# Side-chain swaps in a nanobody against a Deinococcus DUF4258 protein

The target is a DUF4258 domain-containing protein from Deinococcus: MNAAFDFTTEAVLDWEIEQIHRALDQGQLLFSRHALNELFNDALTEDEALDAISFYDHVSKDFPNNEQGRAAGINFEQTVERGTLRVKVGWRGNYLVITSMIL

The starting nanobody, numbered sequentially along its chain: QVQLQESGGGLVQPGGSLRLSCAASGFTSSIKIVGWFRQAPGKEREFVAASRASGSTTNYADSVKGRFTISTDNAKNTVYLQMNSLNSGDTAVYYCAARTKHPPGVKGAERWDYWGQGTQVTVSS

All structures and binding outcomes here are computed predictions, not laboratory measurements.

## 1. S54R and N59R

With S54R and N59R, predicted affinity falls sharply. In the starting binder, Ser54 hydrogen-bonds to target Asp25, and Asn59 rests against target Phe55. The variant cannot be placed reliably on the target. A long arginine may crowd either site, but the two effects cannot be separated, and the starting sequence remains the working design.

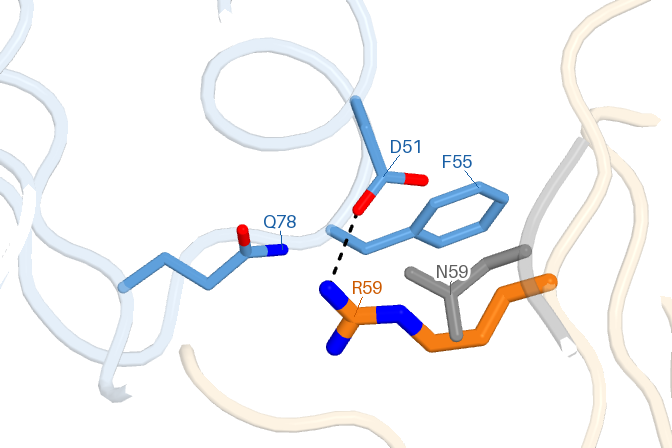
N59R, with the old side chain in gray, the new one in orange and target Asp51, Phe55 and Gln78 in blue. These views use one predicted model apiece and draw its polar contacts as dashes; the discussion ignores those that don't recur across predictions.

## 2. T58S and N59V

Swapping in T58S and N59V gives a better predicted binder. Position 58 only grazes target Asp51 and Phe55, before and after. Binder Val59 keeps the contact with Phe55, while binder Ala50 loses its packing there. Nonpolar valine may suit the aromatic ring better than asparagine, though neither swap is tested alone. Both enter the working design.

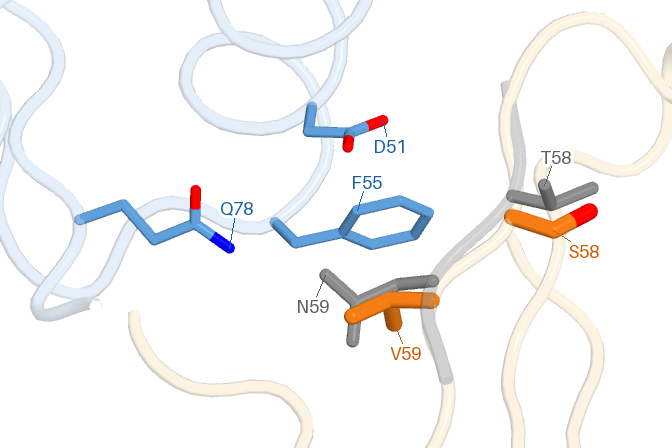
N59V and T58S beside target Asp51, Phe55 and Gln78.

## 3. S51Q and S54D

The pair S51Q and S54D comes out far behind in the prediction. No dependable complex emerges. Binder Ser51 only brushes target Phe55, but binder Ser54 hydrogen-bonds to target Asp25, so an aspartate at 54 plausibly trades that bond for repulsion between negative charges.

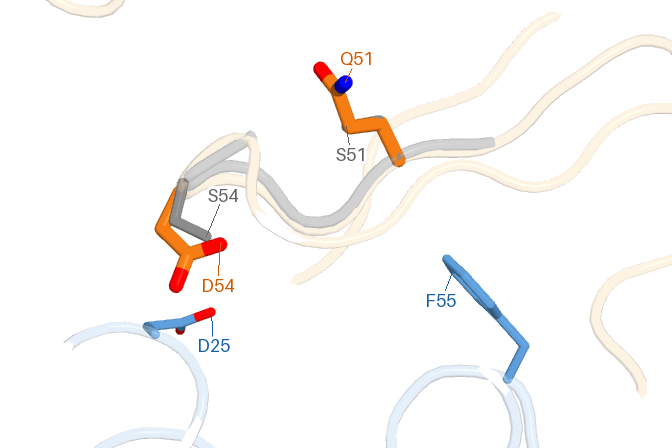
S54D and S51Q, laid onto the earlier design's pose, with target Asp25 and Phe55.

## 4. P104K

P104K makes the modelled interaction much weaker. Binder Pro104, in CDR3, lies against target Tyr56 and Asp57, and with lysine the binding arrangement becomes uncertain. Proline offers a compact surface and restricts the backbone, which may help binder Gly105 make its backbone hydrogen bond to Tyr56.

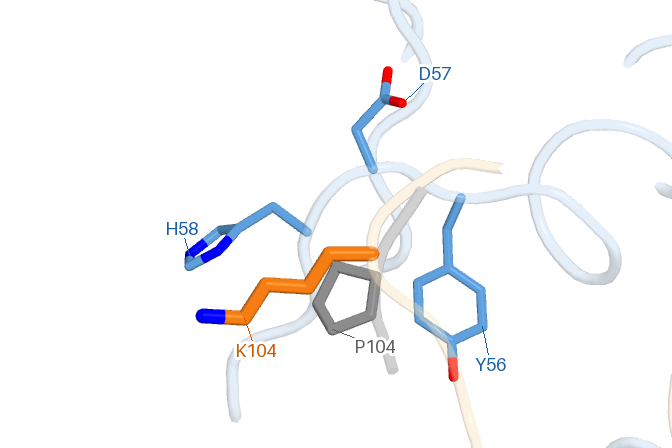
P104K next to target Tyr56, Asp57 and His58.

## 5. S51L

On its own, S51L is computed to be unfavorable. Leucine makes no more than glancing contact with target Phe55, just like serine. The larger side chain gains no packing on the target, and the contacts do not explain the loss.

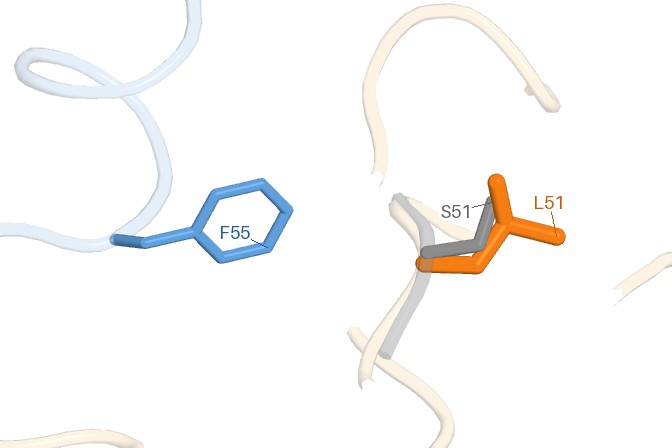
S51L shown with target Phe55.

## 6. R52T and G105R

Combining R52T with G105R yields a far poorer predicted binder. Binder Arg52 forms a salt bridge with target Asp25, hydrogen-bonds to target His21, and lies against both His21 and target Ser54. Binder Gly105 pairs backbone to backbone with target Tyr56. The variant has no trustworthy placement, perhaps because threonine cannot reach as far as arginine, or because replacing glycine distorts the loop.

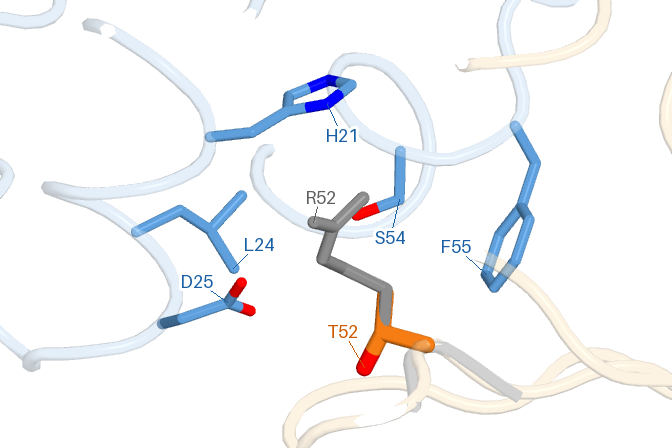
R52T, superimposed on the earlier design's pose, with target His21, Leu24, Asp25, Ser54 and Phe55.

## 7. R52L

Predicted affinity falls steeply with R52L. Leucine still sits against target His21 and Ser54, but the hydrogen bond to His21 and the salt bridge to target Asp25 disappear. Elsewhere, binder Ser56 gains packing on Asp25 and binder Ile33 loses it on target Phe55. This single swap suggests that filling the space is not enough: the site favors arginine's charged, hydrogen-bonding tip.

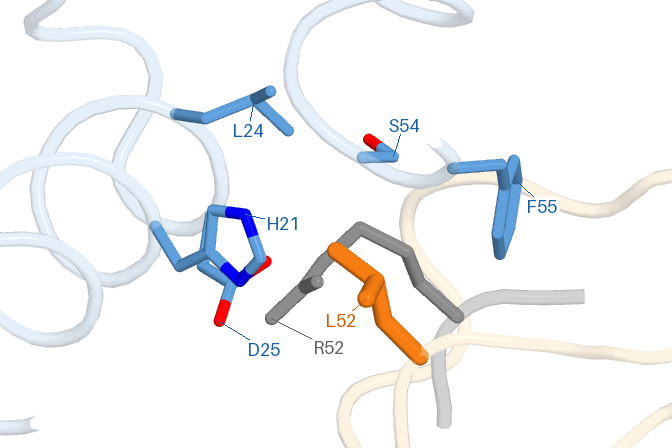
R52L among target His21, Leu24, Asp25, Ser54 and Phe55.

## 8. S51I and R52L

When S51I accompanies R52L, the modelled interaction is much weaker than the working design's. The polar contacts of binder Arg52 are again removed, and this time no reliable complex is found. Extra bulk at position 51, which scarcely meets target Phe55, evidently does not compensate.

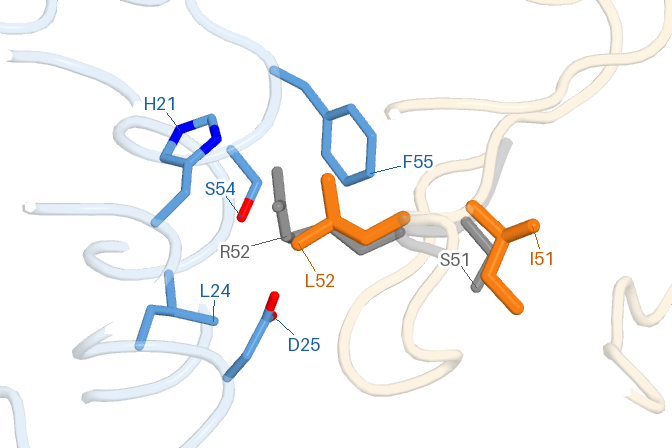
R52L and S51I with target His21, Leu24, Asp25, Ser54 and Phe55.

## 9. T57R

With T57R, predicted affinity rises. Binder Thr57 touches target Leu50 and Phe55 and hydrogen-bonds to target Ser54. Arginine gives up that bond but lies along all three residues, reaches target Leu24 and Asp47, and forms salt bridges with target Asp47 and Asp51.

Its long stem and positive tip appear well matched to a nonpolar patch bordered by acids, enough to outweigh the lost bond and the loss of binder Ile33's packing on Phe55. Arg57 joins the working design.

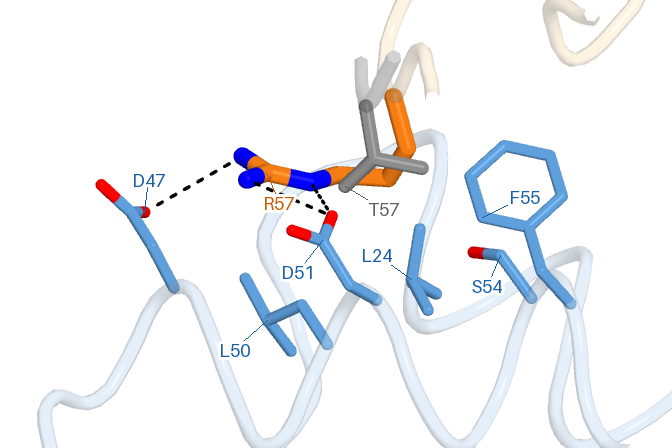
T57R amid target Leu24, Asp47, Leu50, Asp51, Ser54 and Phe55.

## 10. S51D and V106T

Together, S51D and V106T are computed to be strongly unfavorable. Position 51 stays marginal, while position 106 loses its packing on target Phe55 and merely skims target Asp57. Binder Pro104 also stops packing against target Tyr56 and Asp57. Binder Ala50 regains Phe55, but binder Asp62 comes near the like-charged target Glu81. Threonine's hydroxyl may unsettle a nonpolar contact in CDR3, although the new aspartate could also contribute.

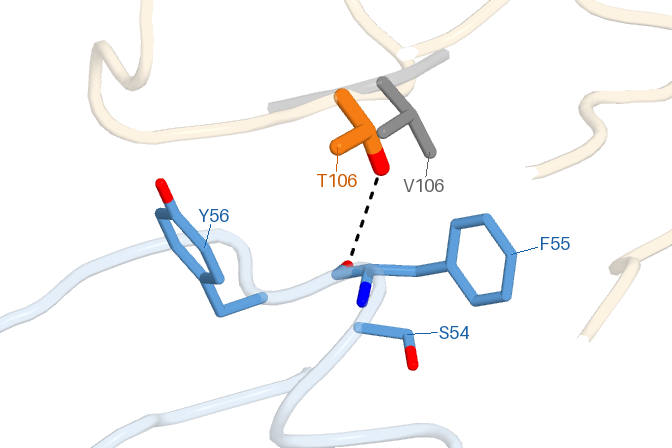
V106T beside target Ser54, Phe55 and Tyr56.

## 11. S56N and S58R

The design carrying S56N and S58R comes out behind in the prediction. Binder Ser56 hydrogen-bonds to target Asp25, whereas asparagine finds no lasting partner, and the new Arg58 only grazes target Phe55. Packing is also lost between binder Ser54 and Asp25, and between binder Arg57 and target Asp47. A disturbed network around Asp25 is a plausible cause.

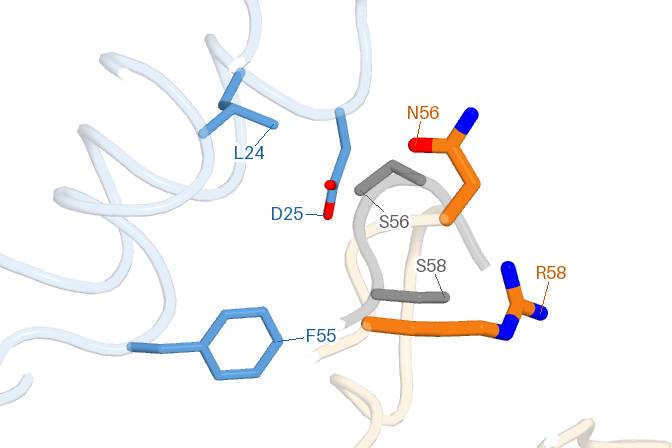
S56N and S58R with target Leu24, Asp25 and Phe55.

## 12. K101S and P103V

After K101S and P103V, the modelled interaction gets stronger. Binder Lys101 and Pro103 make only faint contact with target Asp14 and Tyr56, respectively, and neither replacement touches the target consistently. The contacts therefore do not explain the gain, though an effect on the shape of CDR3 is possible. Both swaps are carried forward.

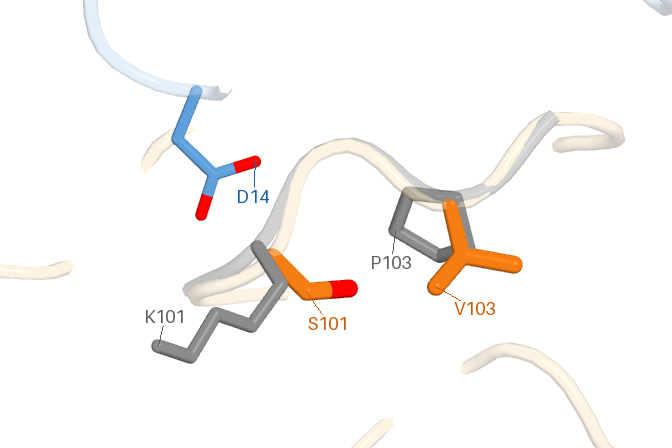
P103V and K101S shown with target Asp14.

## 13. A50V and R52D

A50V plus R52D makes a much poorer predicted binder. The variant has no convincing bound position. Binder Ala50 hardly touches target Phe55, so the likelier cause is at position 52, where a negative side chain replaces the positive partner of target Asp25.

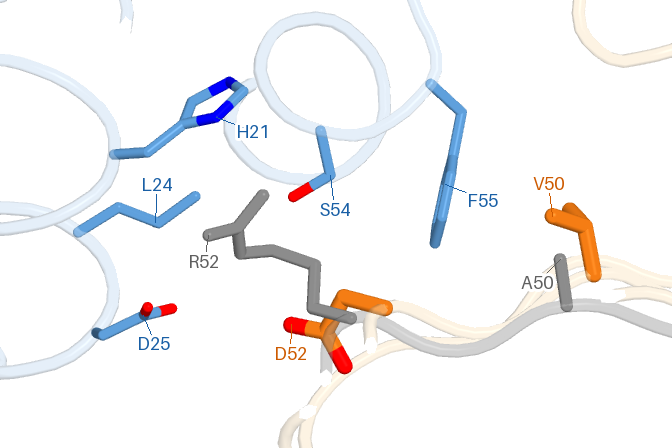
R52D and A50V near target His21, Leu24, Asp25, Ser54 and Phe55.

## 14. R57S and V106L

With R57S and V106L, predicted affinity falls a long way. Binder Ser57 hydrogen-bonds to target Asp51 and still meets target Phe55, but both salt bridges and most of arginine's packing are gone. Binder Leu106 stays against Phe55, while binder Pro104 loses contact with target His58. The shortened side chain at 57 probably matters most, though leucine may share in the effect.

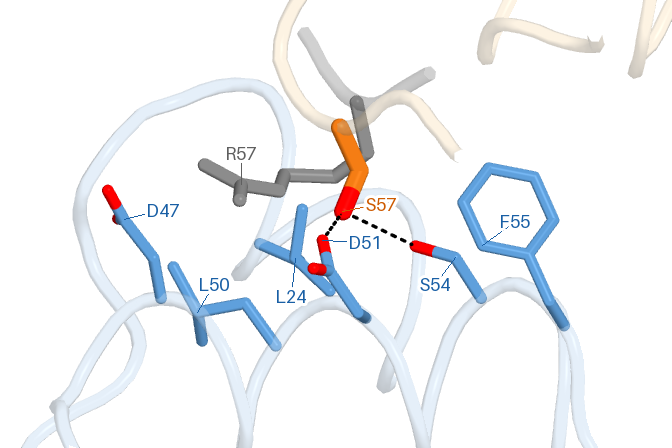
R57S with target Leu24, Asp47, Leu50, Asp51, Ser54 and Phe55.

## 15. R52S and V59N

Introducing R52S and V59N leaves the design far behind in the prediction. Binder Ser52 barely reaches target Asp25 and Phe55 and keeps none of arginine's bonds. Asn59, the binder's original residue, rests on Phe55 as valine does. A new hydrogen bond from binder Arg57 to the backbone of target Asp47 seems too little to offset the losses.

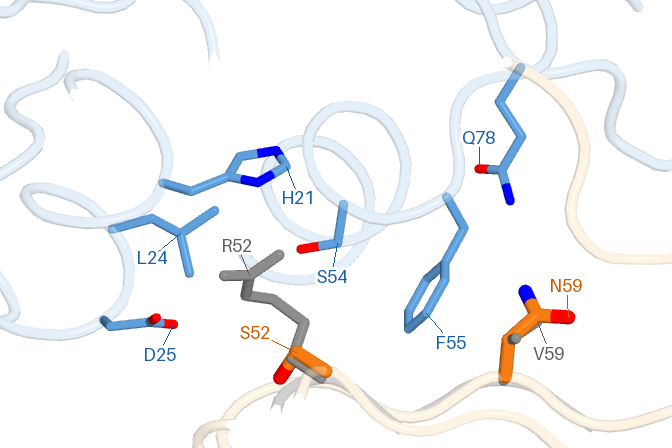
R52S and V59N with target His21, Leu24, Asp25, Ser54, Phe55 and Gln78.

## 16. R52E and S54D

The swaps R52E and S54D are computed to be highly unfavorable. Binder Arg52 and Ser54 both engage target Asp25, and with acids in their places no reliable complex is predicted. Repulsion among three neighboring carboxylates is a reasonable explanation.

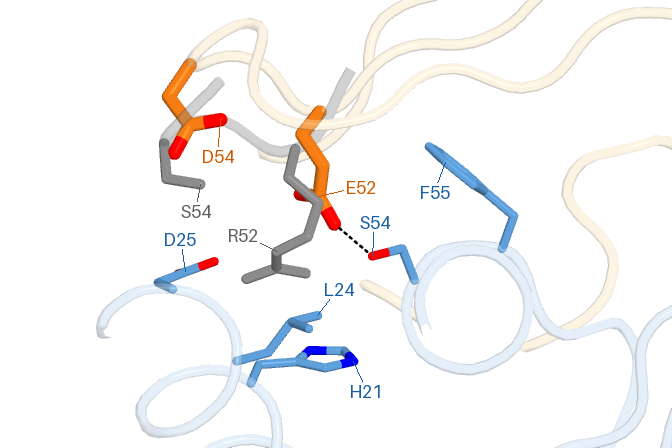
R52E and S54D alongside target His21, Leu24, Asp25, Ser54 and Phe55.

## 17. R52S and H102Q

Pairing R52S with H102Q greatly weakens the modelled interaction. Serine again forfeits the bonds of binder Arg52, while binder Arg57 gains the backbone bond to target Asp47. Binder His102 lies against target Asp14, Ile17 and Glu18 and hydrogen-bonds to target Glu18 and Tyr56. Glutamine retains contact with all but Glu18. Since every design lacking Arg52 fares badly, the effect of H102Q itself is unclear.

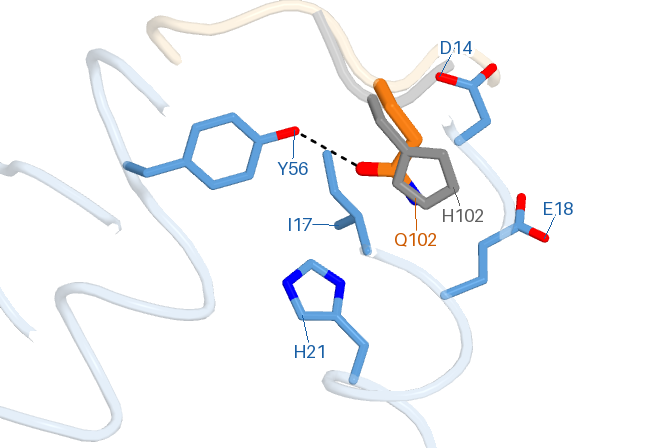
H102Q among target Asp14, Ile17, Glu18, His21 and Tyr56.

## 18. S58V

S58V leaves predicted affinity about the same. Valine, like serine, only brushes target Asp51 and Phe55, suggesting that this position tolerates either small side chain. The working design keeps Ser58.

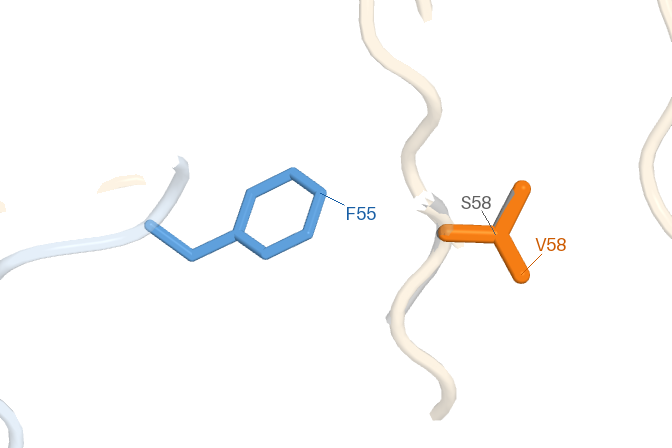
S58V beside target Phe55.

## What the predictions favor

The best overall is design 12, which carries T57R, T58S, N59V, K101S and P103V. It is a far better predicted binder than the start, with a confidently modelled interface.

Its sequence: QVQLQESGGGLVQPGGSLRLSCAASGFTSSIKIVGWFRQAPGKEREFVAASRASGSRSVYADSVKGRFTISTDNAKNTVYLQMNSLNSGDTAVYYCAARTSHVPGVKGAERWDYWGQGTQVTVSS

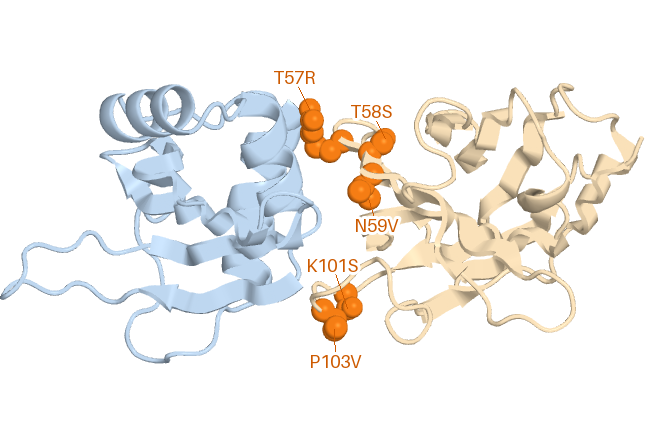
The whole final complex, with the target in pale blue, the binder in pale orange and the side chains that differ from the start as orange spheres.

Against this target, the predictions favor arginine at two specific CDR2 positions. Binder Arg52 engages target His21 and Asp25, and binder Arg57 crosses a nonpolar patch to pair with target Asp47 and Asp51. Single swaps support both. Small hydroxyl side chains at binder positions 54 and 56 appear to complete the network around Asp25.

Target Phe55 is met by binder Arg57, Val59 and Val106, and paired swaps suggest keeping the latter two nonpolar. In CDR3, the predictions favor retaining Pro104 against target Tyr56, Asp57 and His58. The best design also keeps binder Gly105 bonded to the Tyr56 backbone, and binder His102 and Lys32 engaged with target Glu18, although their individual contributions are untested.

The predictions argue against acids facing target Asp25, shorter replacements for either arginine, and larger side chains at binder position 51. Nor do they reward positive charge everywhere: designs adding it at 54, 58, 59, 104 or 105 all fall behind, mostly alongside a second swap. Charge appears to help where the side chain can both lie along the surface and reach an acidic partner.